Biochemist: How does a nanobody grip a site where greasy helical side chains sit beside an acidic loop? The target is the Clp protease adapter ClpS from Roseobacteraceae: MMMADGPKDGDDTELLTKTRPKTKRPPLYKVMLLNDDFTPMEFVVLVLERFFGLNHAQAFEIMLTVHKKGLAVVGVFSHEIAETKVAQVMDFARRHQHPLQCTMEKEE

The starting nanobody is: QWQLVESGGGLVQAGGSLRLSCTASGRISSIDLMGWYRQTAGNEREWVAYIFSSGSTLYADSVKGRFTISRDNAKNTVYLQMNSLKPEDTAVYYCAAFVRRRRGGRPPGLYESWGQGTPVTVSS

Here is the predicted structure of the unmutated complex.
């Protein structure tokens, strides 16, 4: 689902009408990779490049963050796209017999 | 914490070669990832090449085909063979080592060690 701006508020009407607060955009979701003891570092780099379109430098830095911090945000997407990314990564990791975990959470 | 000692830097003419060495104070077979970064004045360090414990390697696009990273576990040393050097390769080169902290009910972590740097100057 594509992100859309809320209704425009703040017209020049001087009547009693108040400018409505800007409505919230559809929620976005962070997609994250989690650290584990067994997934090879190079596999994490491959996942980042293949499914998130990152270049080598970006993918490498995020891979290091996963291991340093226990997790890293790898992208922010609409709900449907985030679900698809999580499913693709999880399926790919399991086919390659790695326990890599990919999750999503609402961005606030 | 690992101690890393770099050597092999110096002055070289464009088109020439240098071999950098990085010797670790501990066994490098227990290090998950070793690599080389470089830095020019006023800029952030940029990665150059990595070698994983598996032996797999990764190179920055700017050095691919010219630089080769390798390991010698018996000597606890990682090498960067730099061929066809260009003036834009001029930088201070840093060795880095990364060791994953296995969780085992503990917070995750990545132990990193850096060398002091070895200057490389490529003259035109």
């Amino acid at each position: 689902m594509m992100m859309a701006d809320g209704p425009k508020d703040g017209d020049d009407t001087e009547l009693l009408t108040k400018t409505r607060p800007k409505t919230k955009r559809p929620p976005l979701y962070k997609v994250m990779l989690l650290n584990d003891d067994f997934t090879p570092m190079e596999f994490v780099v491959l996942v980042l490049e293949r499914f998130f379109g990152l270049n080598h430098a970006q993918a490498f830095e995020i891979m290091l963050t996963v291991h340093k911090k226990g997790l890293a945000v790898v992208g922010v997407f609409s709900h449907e796209i985030a679900e698809t990314k999580v499913a693709q990564v999880m399926d790919f990791a399991r086919r390659h017999q790695h326990p890599l975990q990919c999750t999503m959470e609402k961005e606030e | 914490q690992w101690q890393l000692v770099e050597s092999g830097g110096g002055l070289v003419q464009a088109g020439g070669s240098l071999r950098l060495s990085c010797t670790a104070s501990g066994r490098i077979s227990s290090i998950d990832l070793m690599g080389w970064y470089r830095q020019t004045a006023g800029n952030e360090r940029e990665w150059v090449a990595y070698i994983f414990s598996s032996g797999s390697t990764l190179y920055a696009d700017s050095v691919k085909g010219r630089f080769t990273i390798s390991r010698d576990n018996a000597k606890n040393t990682v090498y960067l063979q730099m061929n066809s050097l260009k003036p834009e390769d001029t930088a201070v080169y840093y060795c880095a080592a990364f060791v994953r902290r296995r969780r085992g009910g503990r917070p995750p972590g990545l132990y990193e060690s850096w060398g002091q740097g070895t200057p490389v100057t490529v003259s035109s």

Structural biologist: It has to cover the hydrophobic surface while finding partners for any polar groups it buries. All structures and binding changes here are computed predictions, not measurements. Numbering runs sequentially along each chain, without an antibody scheme.

Biochemist: Take R100S+L110V, in the binder's CDR3. Arg100 hydrogen-bonds to the backbone of target Asp36 and Thr39 and rests against Met41 and His67. Leu110 touches target Leu64, His67 and Lys68.

Structural biologist: Predicted binding is greatly reduced, and no reliable complex emerges. Serine probably cannot reach the loop backbone, though either shortened side chain could be responsible.

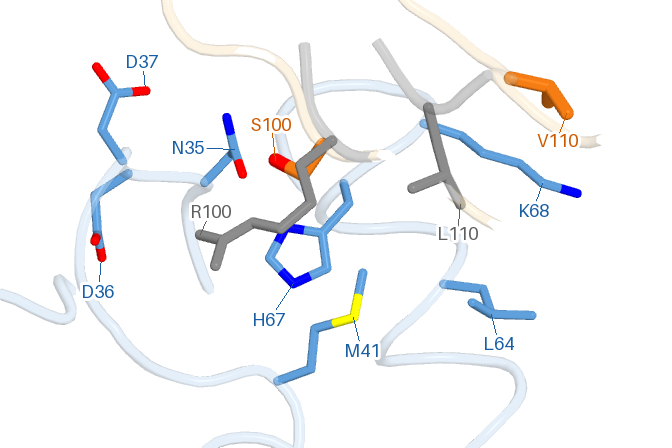
R100S+L110V overlaid on the earlier pose near target Asp36, Met41 and His67, with old side chains gray, new ones orange and target residues blue. Here and below, any dashes link polar atoms that lie close in one sampled model; some don't hold up in repeat predictions, and the text doesn't count them.

Biochemist: What about P108Q? That CDR3 proline lies against target Asn35 and Gly70.

Structural biologist: It is expected to reduce affinity. The binder's placement becomes uncertain; perhaps a longer, flexible side chain fits this part of the loop poorly.

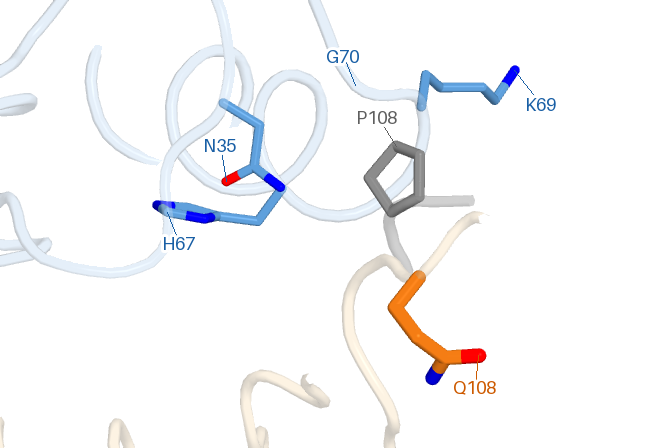
P108Q beside target Asn35 and Gly70.

Biochemist: And L33F in CDR1, where leucine touches target Met41 and Phe60?

Structural biologist: That is predicted to be very damaging, with no dependable docking. Phenylalanine keeps the hydrophobic character, so the ring's bulk is the likelier problem.

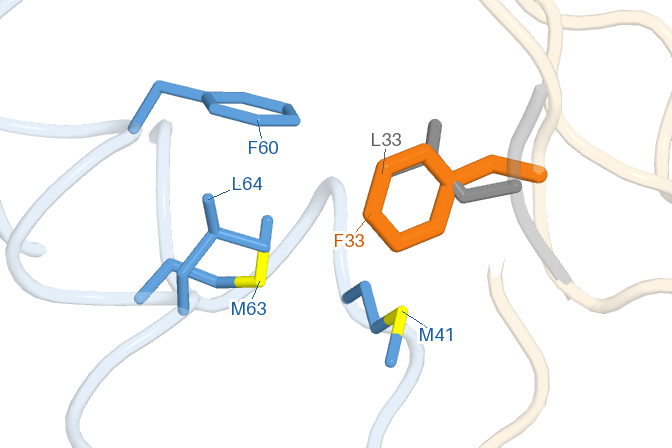
L33F near target Met41 and Phe60.

Biochemist: Next door, Asp32 leans on target Met41. What does D32M do?

Structural biologist: Predicted binding is sharply reduced. Pairing two methionines sounds reasonable, but the mutant has no trustworthy pose, and the original contact doesn't explain the loss.

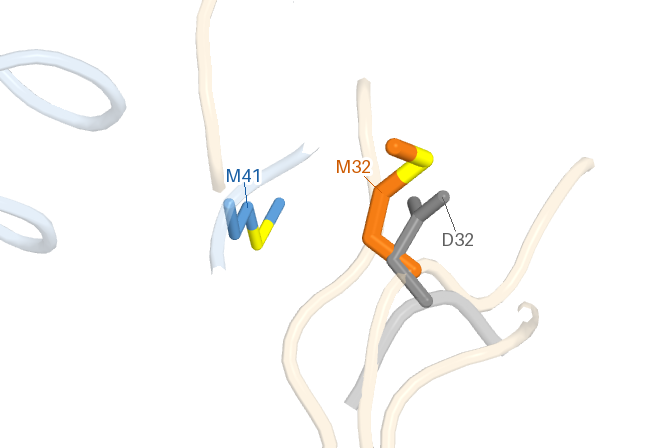
D32M beside target Met41.

Biochemist: In CDR3, Gly109 makes a backbone-to-backbone hydrogen bond with target His67. How does G109N fare?

Structural biologist: It is predicted to be damaging. Asn109 bonds to target Asp37 instead, while binder Arg102 and Arg103 lose their contacts there and Pro108 leaves target Gly70. The new bond apparently doesn't repay the rearrangement.

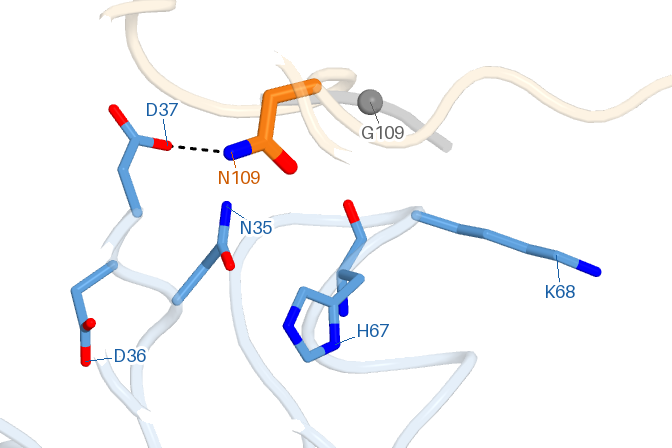
G109N with target Asp37 and His67.

Biochemist: Arg103, also in CDR3, bonds through its backbone to target Asp37. What happens with R103K?

Structural biologist: Predicted binding is essentially unchanged, so the swap isn't kept. Lys103 retains the bond, as suits a main-chain interaction. Binder Arg100 gains a hydrogen bond to target His67, while Arg102 loses touch with target Asp37.

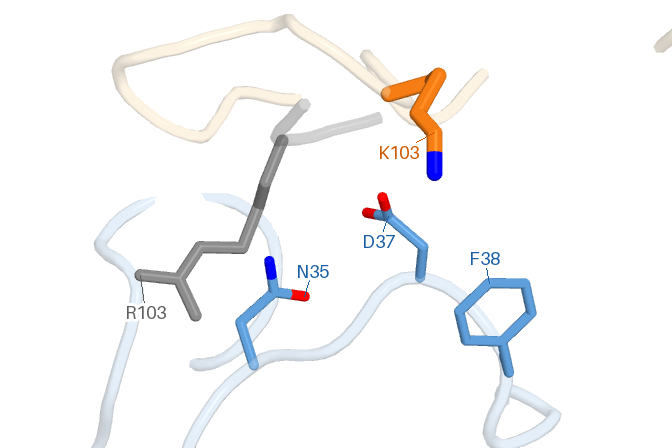
R103K near target Asp37 and Phe38.

Biochemist: And R100N alone, at the arginine that bridges the target's loop backbone, Met41 and His67?

Structural biologist: It is expected to reduce affinity greatly, and no convincing complex forms. This isolates the arginine's importance: asparagine can donate hydrogen bonds, but lacks the reach and positive charge that probably suit this acidic loop.

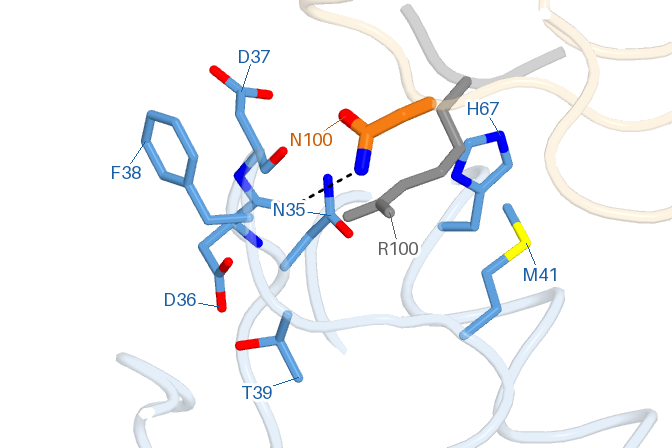
R100N among target Asp36, Thr39, Met41 and His67.

Biochemist: Consider L58I+R100S+G109R+L110V. Leu58 in CDR2 touches target His56, and the other three all contact target His67, among other partners.

Structural biologist: Predicted binding is greatly reduced, without a settled pose. Losing Arg100 could be enough, so this mutant says little about the other swaps.

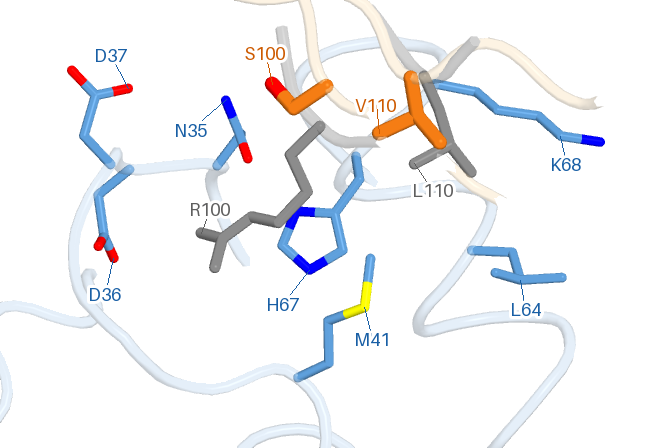
R100S+L110V from this mutant, overlaid on the earlier pose near target Asp36, Leu64 and His67.

Biochemist: What about R103H, back at the backbone bond to target Asp37?

Structural biologist: It is predicted to be tolerated, leaving the starting nanobody as the best design so far. His103 only grazes target Asp37, but binder Gly104 supplies a backbone bond to it, which may compensate.

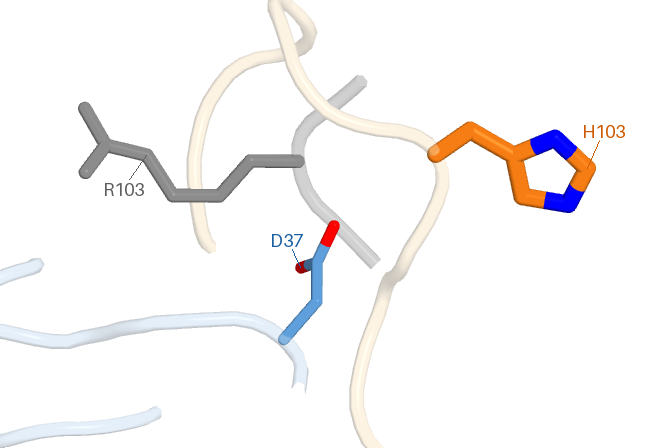
R103H beside target Asp37, with the old binder overlaid on the new pose.

Biochemist: And S56D+R100G+R102K+G104L? Besides Arg100's network, Ser56 in CDR2 brushes target Glu42, while Arg102 rests on target Asp37 and Gly104 skims it.

Structural biologist: The combination is predicted to be severely damaging, with no credible placement. Removing the Arg100 side chain is the likeliest cause, though an aspartate near target Glu42 could add repulsion.

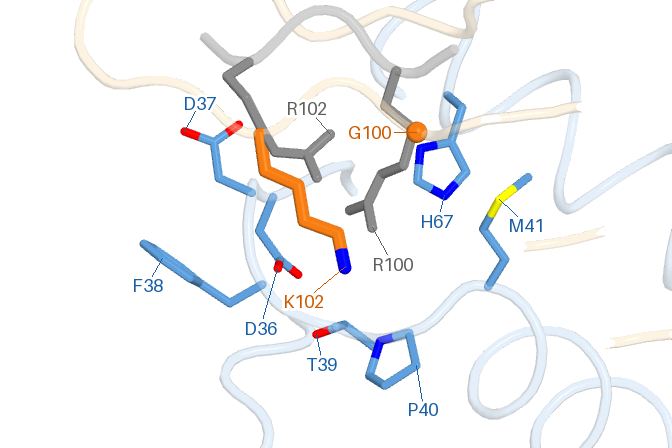
R100G+R102K near target Asp36, Asp37 and Thr39.

Biochemist: How about L33V+S56T? Leu33 sits against target Met41 and Phe60, and Ser56 just reaches target Glu42.

Structural biologist: Predicted binding is improved, making this the best design so far. Val33 keeps target Phe60, and binder Phe52 and Phe98 now meet that ring too. Thr56 remains marginal, and Arg102 leaves target Asp37. A smaller residue at 33 may let the aromatics close in, consistent with the phenylalanine result, but neither swap is tested alone.

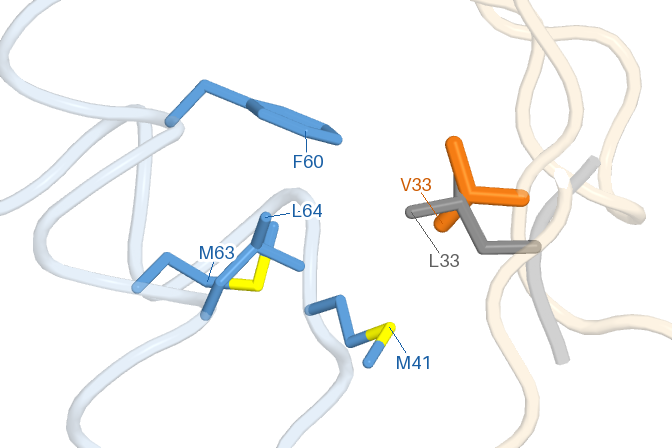
L33V near target Met41 and Phe60.

Biochemist: On that background, Leu58 only lightly touches target Val45 and His56. What does L58G do?

Structural biologist: It is expected to enhance affinity greatly, and is carried forward. Glycine itself hardly contacts target His56, but binder Trp47 gains target Phe60, Phe52 reaches target Met63, and Thr56 hydrogen-bonds to target Glu42. Removing a poorly engaged side chain seems to let its neighbours settle closer.

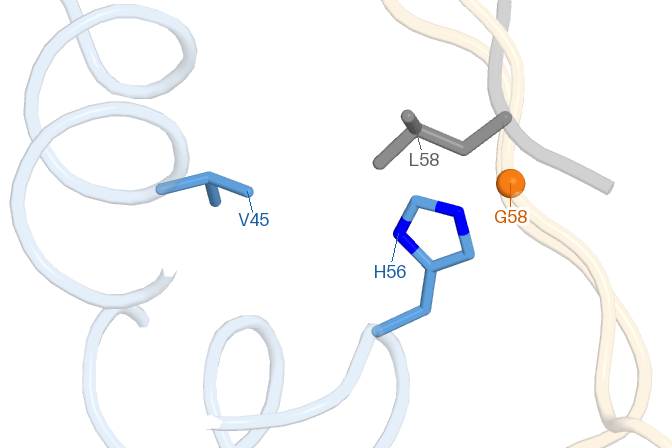
L58G beside target Val45 and His56.

Biochemist: Now F98Y+R106G+P108A+G109R, all in CDR3. Phe98 touches target Phe60 and Leu64, and Arg106 has no stable partner. Pro108 meets target Asn35 and Gly70, and Gly109 bonds to target His67.

Structural biologist: Together they are predicted to be advantageous, and all four join the best design so far. Tyr98 keeps both contacts, Ala108 lies against target Asp37 and forms a backbone bond to it, and Gly106 and Arg109 make no lasting contact. Binder Arg100 gains a bond to target Asn35, and Tyr59 one to target His56, though some packing goes, including Leu110 on target Leu64. The loop may be reseating, but no single swap can take credit.

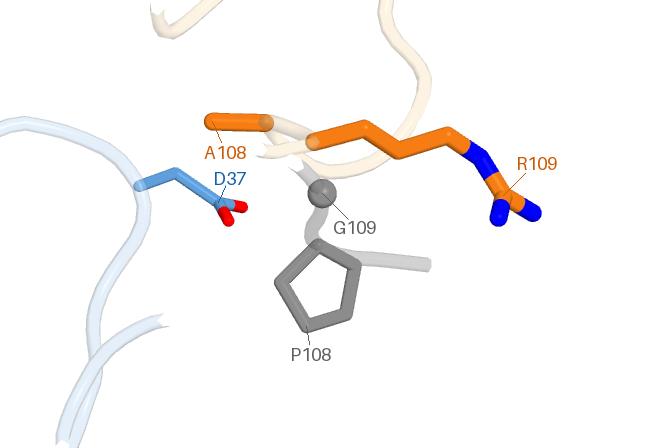
P108A+G109R near target Asp37, with the old binder overlaid on the new pose.

Biochemist: Tyr50 in CDR2 lies against target Phe60. What about Y50L?

Structural biologist: Predicted binding is reduced. Leu50 touches target Phe60 and Leu64, but the binder shifts, taking Val33 off target Phe60 and Trp47 off target His56. The flat tyrosine ring probably helps keep this face aligned.

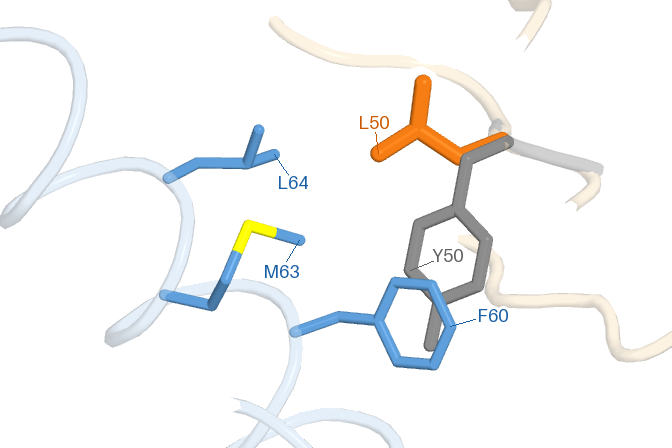
Y50L near target Phe60 and Leu64, with the old binder overlaid on the new pose.

Biochemist: And F52R+R100L+P107K+A108K? Phe52 covers target Met41, Glu42 and Val45, and Arg100 bonds to the target's loop and His67. Pro107 grazes target Asp37, where Ala108 bonds.

Structural biologist: This mutant is expected to reduce affinity severely, and its pose is unresolved. Leucine cannot replace arginine's side-chain hydrogen bonds, and a charge at 52 may disrupt hydrophobic packing, although the effects cannot be separated.

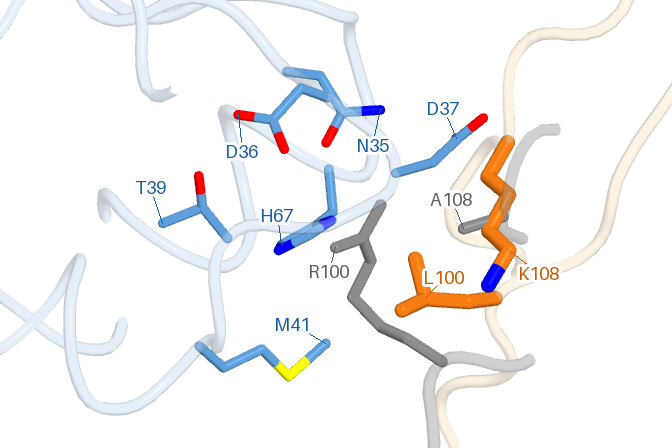
R100L+A108K near target Asn35, Asp37 and His67.

Biochemist: What of Y98L+A108Y? Tyr98 contacts target Phe60 and Leu64, and Ala108 sits on target Asp37.

Structural biologist: The pair is predicted to be highly damaging. Tyr108 makes backbone bonds to target Asn35 and Asp37, but Leu98 loses target Phe60, and binder Trp47 trades target His56 and Ala57 for Glu61 and Leu64. Either the missing ring or the added bulk could be unseating the interface.

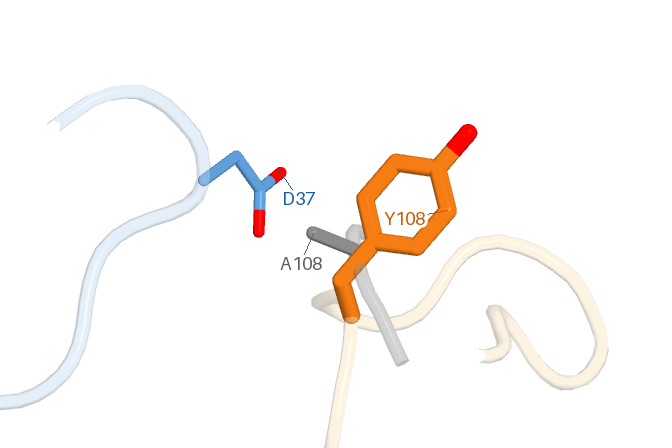
A108Y beside target Asp37.

Biochemist: Which design comes out best overall?

Structural biologist: The one carrying L33V+S56T+L58G+F98Y+R106G+P108A+G109R. Its predicted binding is greatly improved over the start, with a confidently modelled interface: QWQLVESGGGLVQAGGSLRLSCTASGRISSIDVMGWYRQTAGNEREWVAYIFSSGTTGYADSVKGRFTISRDNAKNTVYLQMNSLKPEDTAVYYCAAYVRRRRGGGPARLYESWGQGTPVTVSS

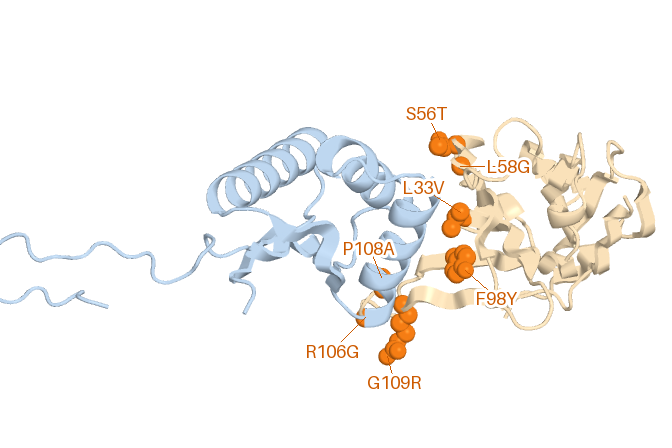
The final complex, with the target pale blue, the binder pale orange and side chains that differ from the start as orange spheres.

Biochemist: So what does this target want from a binder?

Structural biologist: The predictions favor arginine at binder position 100, bonding to target Asn35, His67 and the backbone of Asp36 and Thr39. They also favor aromatics at 47, 50 and 98 around target Phe60, with compact Val33 beside them and Phe52 over target Met41. Around that core, binder Ser54 and Thr56 offer hydroxyls to target Glu42, Leu110 covers target His67, and Glu112 forms a salt bridge with target Lys68.

Glycine is favored at binder position 58, and probably a small residue at 108, while 103 accepts lysine or histidine. The predictions argue against replacing Arg100, enlarging residue 33, putting methionine at 32, or trading the rings around target Phe60 for leucine.